Recognition of a bacterial deaminase by a minibinder

A protein surface that mixes charged and nonpolar groups poses a problem of compensation: a partner must cover the nonpolar parts while repaying each polar group for the water it displaces. The surface in this case belonged to a bacterial 2-iminobutanoate/2-iminopropanoate deaminase and was formed by helices and adjoining loops. A 74-residue minibinder approached it with a β-sheet and a neighboring loop. All structures were computed, and every effect on binding is an estimate that no experiment has tested.

Target sequence: MPPVFHMIPGAPDPVAPFSHAVETDGWVFLTGQMPFSGTTLDSAYPEGIEAQTHQVMKNLATVLEGCGLTLAHVVSVRVFLLHFDADYDAMNRVYASYFPAGRRPARTCVGVSGLAKGARIEIDMVARRD

Starting binder: RDRRAEAEEVARDFLDSAEMRDAPDDAVVFWEYENDDGDDDDGHAVLDGDRATVTVYDPARDETILILDLRRRR

A model of the two together, with the target as the first chain:
Amino acid sequence: MPPVFHMIPGAPDPVAPFSHAVETDGWVFLTGQMPFSGTTLDSAYPEGIEAQTHQVMKNLATVLEGCGLTLAHVVSVRVFLLHFDADYDAMNRVYASYFPAGRRPARTCVGVSGLAKGARIEIDMVARRD
Amino acid sequence: RDRRAEAEEVARDFLDSAEMRDAPDDAVVFWEYENDDGDDDDGHAVLDGDRATVTVYDPARDETILILDLRRRR
Repeated sequence: MPPVFHMIPGAPDPVAPFSHAVETDGWVFLTGQMPFSGTTLDSAYPEGIEAQTHQVMKNLATVLEGCGLTLAHVVSVRVFLLHFDADYDAMNRVYASYFPAGRRPARTCVGVSGLAKGARIEIDMVARRD
Repeated sequence: RDRRAEAEEVARDFLDSAEMRDAPDDAVVFWEYENDDGDDDDGHAVLDGDRATVTVYDPARDETILILDLRRRR
């Protein structure tokens, strides 16, 4: 089956050449989301790591909904933090509120040397349609 | 009413709404509302059948104002 390249109305417009998600054989690979608070190129980031984490999760949920999925379909997550030591604990407190204990996806969380437009956090996901 | 009571009332009304009848048993659902101070608050809930674990966040104050387990009508 050829891949399906999803563009989701209501999700933040791409600021670079990517699709919101790419689907093949029931696997759905979501693009990394930054904490844009709107859909236009001049959308602002909310201040602080907690607000940015909430916004990134909301943006990912919007993409999932456009694919007919929810956060419950997510099996793998990557979290990228600009300021790992400063933000890790606060990010985790917010992140935990989106997944029930016992049903949390596999996850990698790392610090990075830069994120686009000064974001403190970016997250991508892999979901499985079932 | 105080900020927590407002957030809880809005969450209960949302979770009992007609839109929630078709939500999958394990979904995460979102809402927003204008609070009594005129700012927008963000809610989300992790569903587990009839149970919902609710979080409400106030972006204007950078504050989580409610974490609560509720039951929803079905």

Each mutant was made from, and compared with, the parent sequence, meaning the best design up to that point. Its substitutions were carried forward only if it became the new parent. Residues of the enzyme are marked "target"; all others belong to the binder.

Mutant 1. A27T altered a loop alanine that rested against target T70. Once it was made, the binder was predicted to grip about as tightly as the parent sequence, which was retained. Threonine only grazed target T70, suggesting that this peripheral contact contributed little.

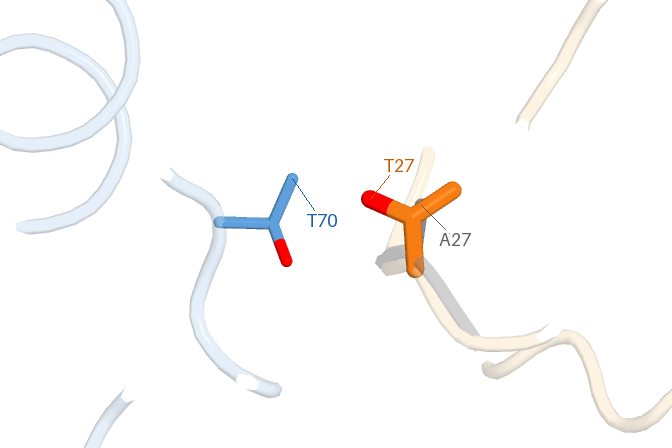
A27T beside target T70, with the old side chain gray, the new one orange and target residues blue. The close-ups each come from a single predicted structure, whose polar contacts are dashed; the text counts only contacts that most of the models share.

Mutant 2. H44M replaced a second-strand histidine that lay against target S97 and Y98 and hydrogen-bonded to both, including the serine's backbone. Predicted binding went down, and no reliable docked arrangement emerged. Methionine can fill space but cannot reproduce the hydrogen bonding of an imidazole ring, which probably helped locate the sheet.

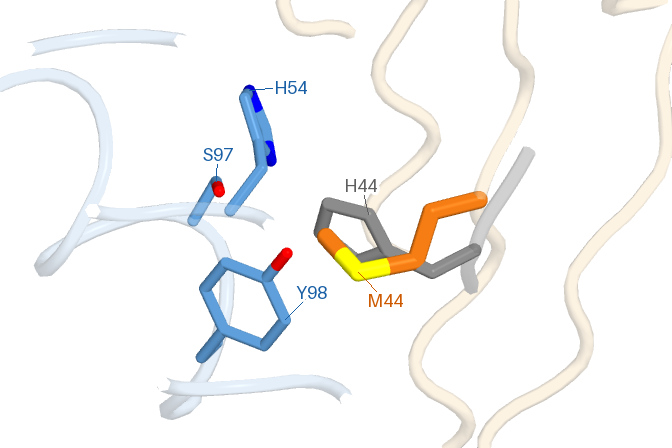
H44M with target H54, S97 and Y98.

Mutant 3. Y57F removed the hydroxyl from a third-strand tyrosine that touched target E50, A51 and H54 and hydrogen-bonded to the backbone of target A51. This variant was predicted to bind more tightly and became the parent sequence. Phenylalanine kept the packing while the binder shifted: D26 formed hydrogen bonds with target T70, E32 lost its salt bridge to target K58, and D62 escaped an unfavorable like-charge contact with target E50. The ring apparently mattered more than its hydroxyl, whose removal may have allowed a better seating.

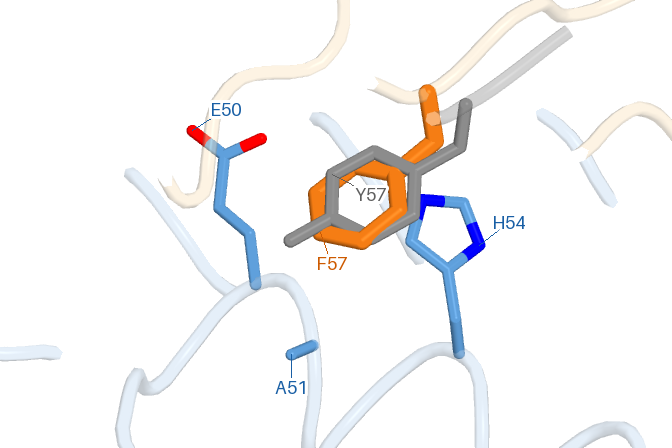
Y57F with target E50, A51 and H54.

Mutant 4. In V10A + P24R + D62N, the helical V10 and loop P24 had no persistent target contacts, whereas fourth-strand D62 touched target G48 and E50 and hydrogen-bonded to the backbone of target I49, E50 and A51. With these substitutions, the modeled interaction was undermined. R24 reached target T70, but N62 kept only the bond to target A51, and T64 lost hydrogen bonds to target E50 and H54. The thinner polar network could have been responsible, as could poorer internal packing around A10.

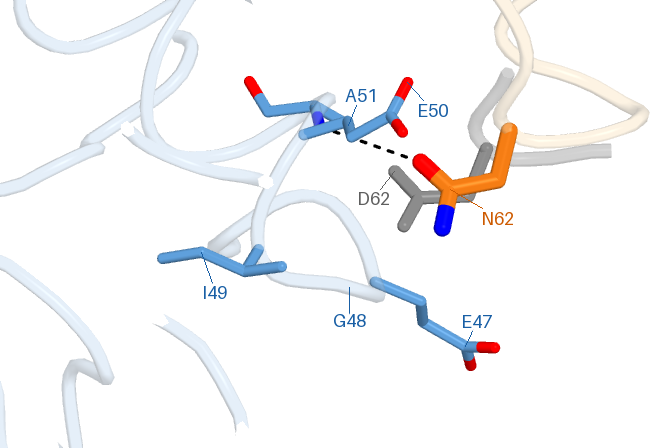
D62N with target E47, G48, I49, E50 and A51.

Mutant 5. F57Q exchanged the ring lying on target E50, A51 and H54 for a flexible amide. It left the computed hold looser than that of the parent sequence. Of those partners, glutamine retained only target H54, and D26 left target T70. Although E32 recovered its salt bridge, this evidently did not repay the loss of a broad nonpolar face against the target helix.

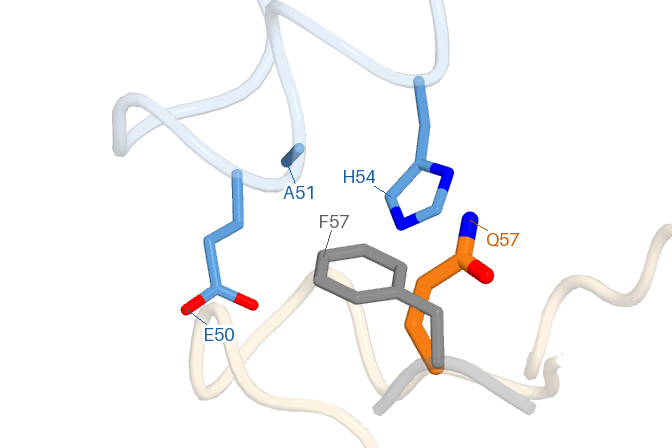
F57Q with target E50, A51 and H54.

Mutant 6. F30D + H44L + T53L involved three strands. F30 had packed against target K58, A61 and Y98, H44 had hydrogen-bonded to target S97 and Y98, and T53 had brushed target S97. The mutant was predicted to associate far less readily, and its placement was uncertain. A carboxylate in a nonpolar contact and a leucine in a hydrogen-bonding one were both plausible faults, but their effects could not be separated.

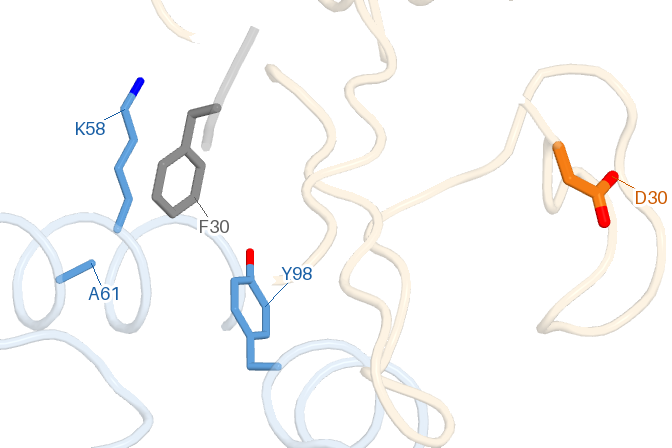
F30D, laid onto the parent's pose, with target K58, A61 and Y98.

Mutant 7. H44W + D48S + F57M changed the histidine bonded to target S97 and Y98, a second-strand aspartate skimming target P100 and R103, and the ring on target E50, A51 and H54. Once these were made, the expected grip loosened. Tryptophan packed against target H54, S97 and Y98 but hydrogen-bonded only to the serine. M57 kept the ring's partners, S48 made no lasting contact, and D26 left target T70. Added bulk may have been a poor substitute for polar complementarity, although no single substitution could be blamed.

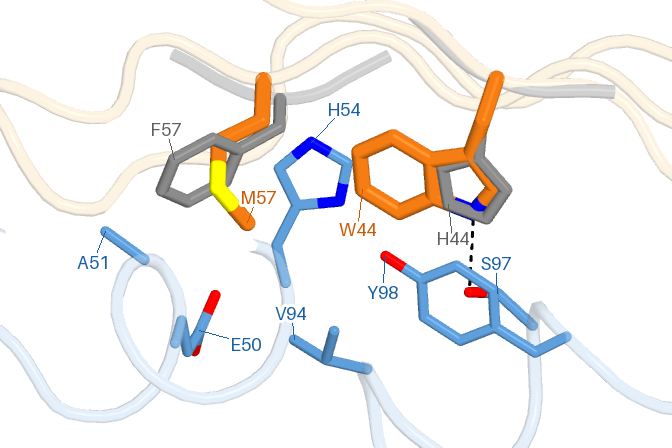
H44W and F57M with target E50, A51, H54, V94, S97 and Y98.

Mutant 8. F57R put a positive charge in place of the ring covering target E50, A51 and H54. Predicted binding fell steeply, and the complex could not be modeled with confidence. Pairing with the target glutamate might have seemed possible, but partly burying a guanidinium group probably cost more than any such attraction returned.

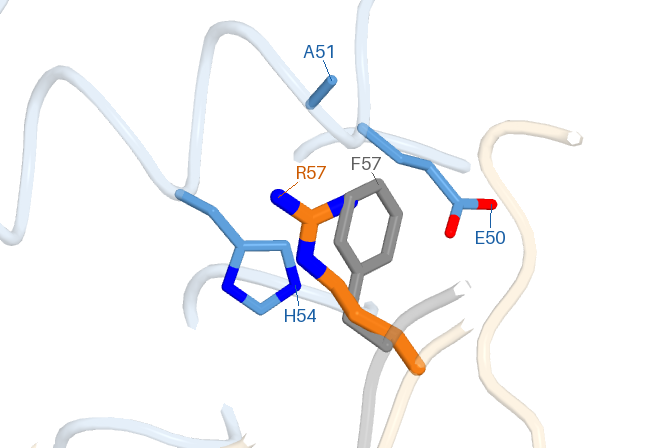
F57R with target E50, A51 and H54.

Mutant 9. D26N neutralized a loop aspartate that lay against target T70 and hydrogen-bonded to it through both backbone and side chain. The variant was computed to bind about as tightly as the parent sequence, which stayed unchanged. Only the backbone bond survived, suggesting that the carboxylate was dispensable in this pose.

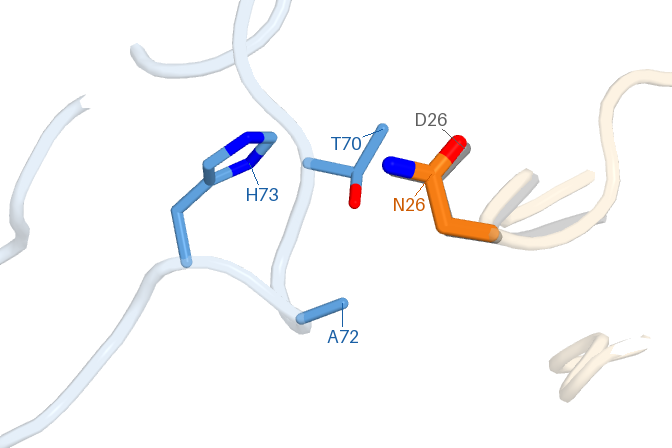
D26N with target T70, A72 and H73.

Mutant 10. D26N + V46I + F57S altered the aspartate on target T70, a second-strand valine against target Y98 and P100, and the ring on target E50, A51 and H54. Owing to the combination, the predicted interaction was weakened. Isoleucine additionally reached target F99, but N26 made only glancing contacts and serine touched only target H54. T64 and I67 also lost contacts. Since D26N alone had been tolerated, and F57Q had suffered with similarly reduced packing, the serine was the likeliest cause.

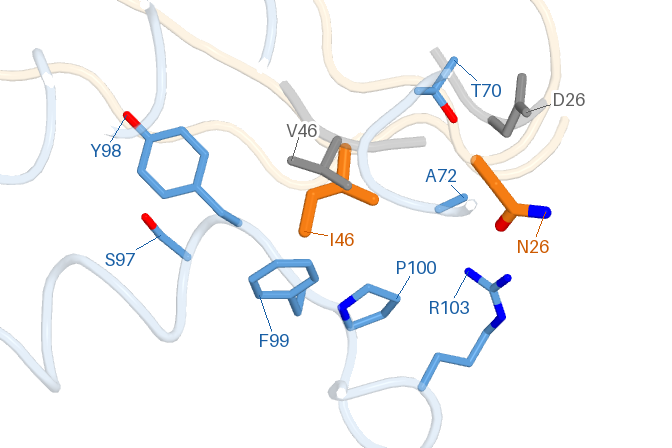
V46I and D26N with target T70, A72, S97, Y98, F99, P100 and R103.

Mutant 11. In T53V + D62K + E63Q, T53 had grazed target S97, D62 had bonded to the target backbone from I49 to A51, and fourth-strand E63 had grazed target E50. The substitutions left the modeled hold looser. V53 packed against target S97, Q63 remained marginal, and K62 formed a salt bridge with target E47. Lysine cannot accept hydrogen bonds from backbone amides as aspartate can, and the new ion pair may have been inadequate compensation.

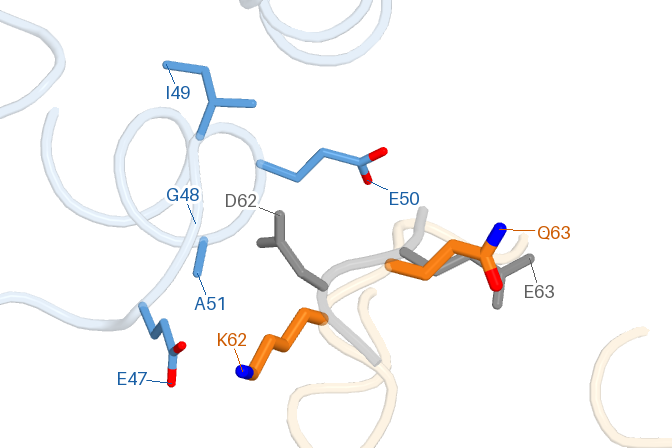
D62K and E63Q with target E47, G48, I49, E50 and A51.

Mutant 12. V28P replaced a first-strand valine resting on target L71. The mutant was expected to associate much less readily than the parent sequence. Proline still touched target L71, and D42 gained a salt bridge to target K58, but D26 detached from target T70. Proline lacks an amide hydrogen and restricts backbone geometry, so it probably distorted the strand and preceding loop.

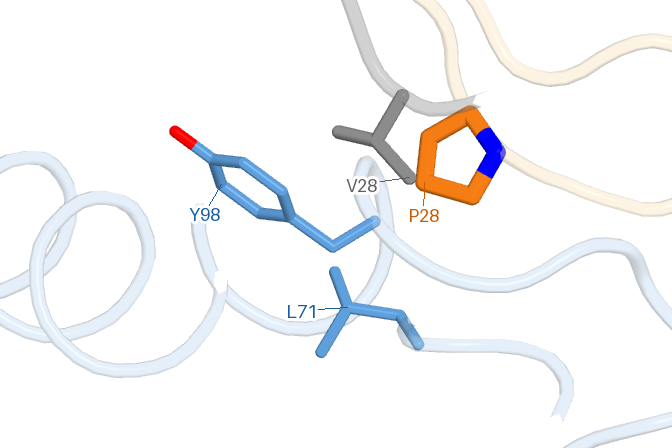
V28P with target L71 and Y98.

Mutant 13. I67V shortened a fourth-strand side chain that packed against target S97. Once it was made, the binder was predicted to grip more loosely. Valine no longer held that contact, and T64 lost its hydrogen bond to target H54. The extra carbon of isoleucine apparently supplied the reach needed to seat this edge of the sheet.

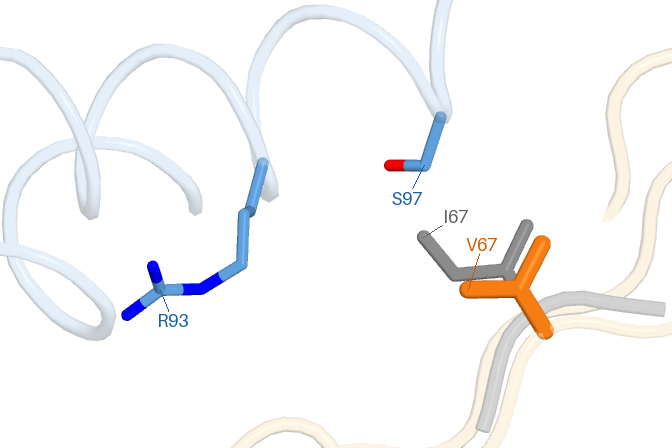
I67V with target R93 and S97.

Mutant 14. F30Y added a hydroxyl to the first-strand ring lodged among target K58, A61 and Y98. Computed binding dropped sharply. Tyrosine retained only target K58, and hydrogen bonds were lost from D26 to target T70, H44 to target Y98 and T64 to target H54. The site probably offered the hydroxyl neither room nor a partner, so accommodating it disturbed the wider interface.

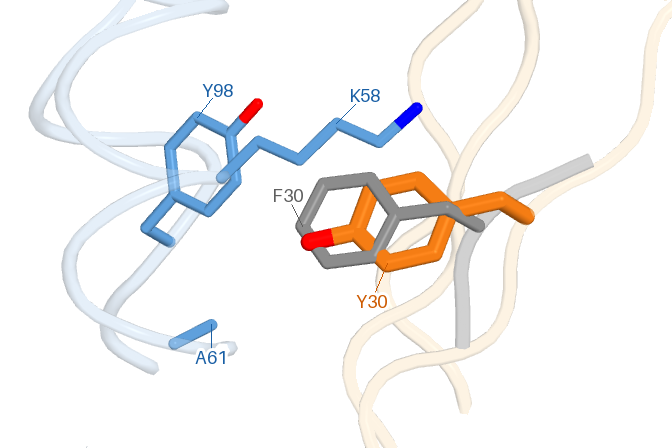
F30Y with target K58, A61 and Y98.

Mutant 15. D62L substituted a hydrocarbon for the carboxylate bonded to the backbone of target I49, E50 and A51. This variant was predicted to bind less tightly than the parent sequence. Leucine touched only target E47, and D26 moved from target T70 to A72. Exposed amides at the start of a helix welcome a hydrogen-bond acceptor, which likely made leucine unsuitable in this pose.

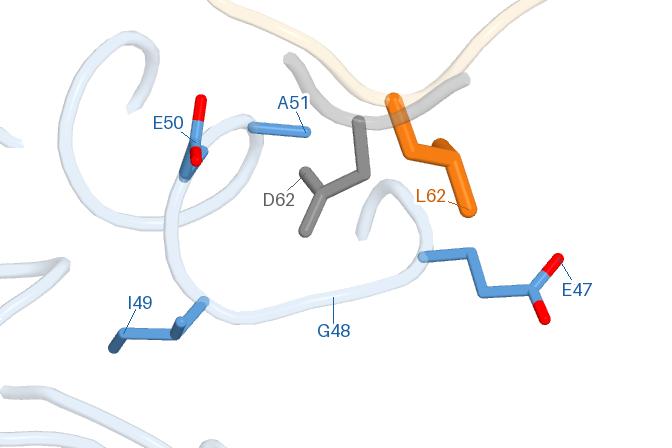
D62L with target E47, G48, I49, E50 and A51.

Mutant 16. P24R + D41N + D62N changed a loop proline and a second-strand aspartate, neither in regular contact with the target, along with the aspartate bonded to the target backbone from I49 to A51. With this combination, the modeled interaction was reinforced, and the mutant became the parent sequence. The binder shifted: R24 lay against target H73 and paired with target D130, D26 left target T70 for A72 and a salt bridge with target R103, and the V28 backbone bonded to target T70. N41 stayed clear, and N62 made only faint contacts. The new ion pairs plausibly outweighed the lost bonds. Yet mutant 4 had shared P24R + D62N, so any benefit from that pair depended on having D41N, keeping V10, or both.

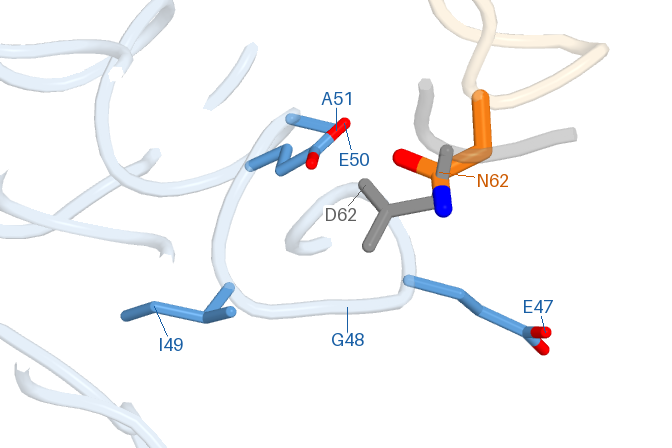
D62N with target E47, G48, I49, E50 and A51.

Mutant 17. D26G removed the side chain that now touched target A72 and paired with target R103. It left the predicted hold looser. Glycine merely brushed target T70 and A72, R24 lost its packing on target H73, and V28 lost its bond to target T70. Unlike the earlier D26N, this substitution broke a salt bridge and added flexibility, either of which could have unsettled the loop.

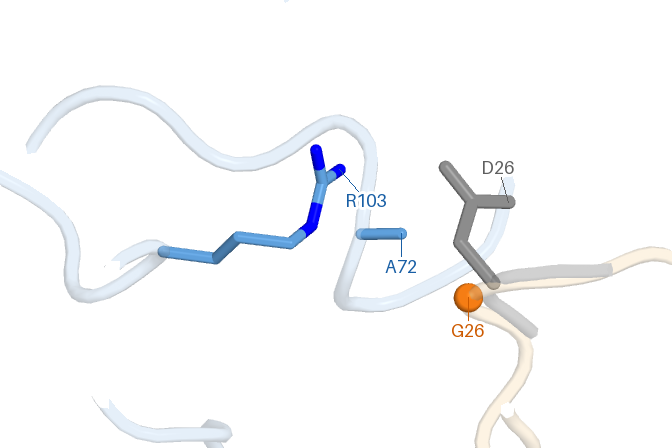
D26G with target A72 and R103.

Mutant 18. V28I + F57N + N62K replaced the valine on target L71 and T70, the ring on target E50, A51 and H54, and an asparagine skimming target E47, E50 and A51. The mutant was computed to associate far less readily. I28 reached target Y98 but lost the backbone bond to target T70, N57 touched only target H54, and K62 barely met target E50. The D26 salt bridge also disappeared. The result resembled other polar replacements of F57, although the accompanying substitutions may have contributed.

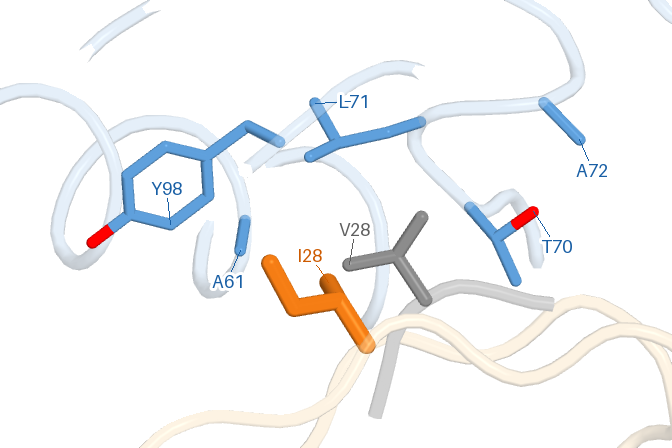
V28I with target A61, T70, L71, A72 and Y98.

Mutant 19. I65V trimmed a fourth-strand isoleucine that had no persistent target contact. Once it was made, the binder was predicted to grip more tightly, and the mutant became the parent sequence. Valine also stayed clear of the target, while R24 gained a hydrogen bond to target H73. The local contacts did not explain the gain, which was presumably indirect.

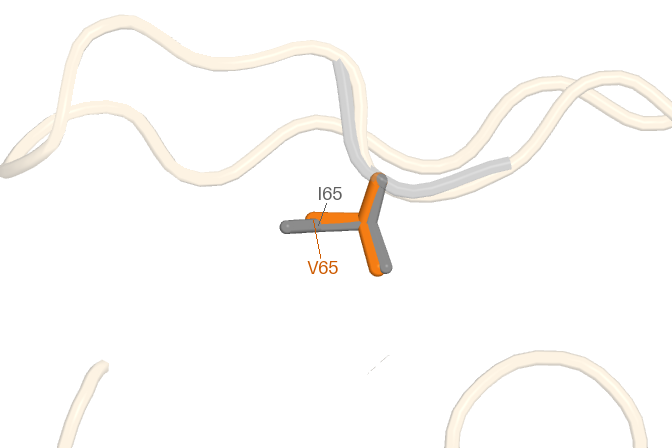
I65V, with no target residue near enough to be drawn.

Mutant 19 was the best design overall. It carried P24R + D41N + Y57F + D62N + I65V, had a confidently modeled interface, and was predicted to bind far better than the starting design.

Final binder: RDRRAEAEEVARDFLDSAEMRDARDDAVVFWEYENDDGDDNDGHAVLDGDRATVTVFDPARNETVLILDLRRRR

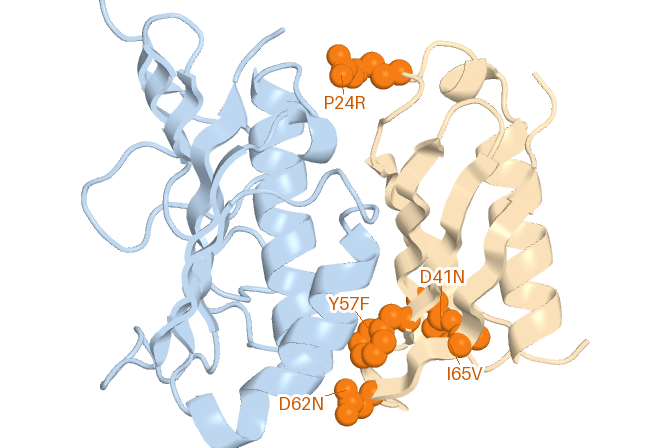
The final complex, with the target pale blue, the binder pale orange and side chains differing from the start as orange spheres.

The predictions favored a nonpolar center built on phenylalanines: F30 against target K58, A61, L71 and Y98, and F57 against target E50, A51 and H54. Beside them, V28 covered target L71 while bonding through its backbone to target T70, and V46 covered target Y98 and P100. Target S97 and Y98 were best served by the hydrogen-bonding ring of H44, and isoleucine was preferred to valine at position 67. Around the rim, the favored design matched charges, with R24 against target D130, D26 against target R103, and E32 and D42 against target K58. Position 62 depended on context, with aspartate favored in one pose and asparagine accepted in another.

The predictions disfavored a hydroxyl on either phenylalanine, polar or charged replacements for F57, loss of hydrogen bonding at position 44, proline at 28 and glycine at 26. New salt bridges did not rescue mutants whose central packing or backbone geometry had been compromised.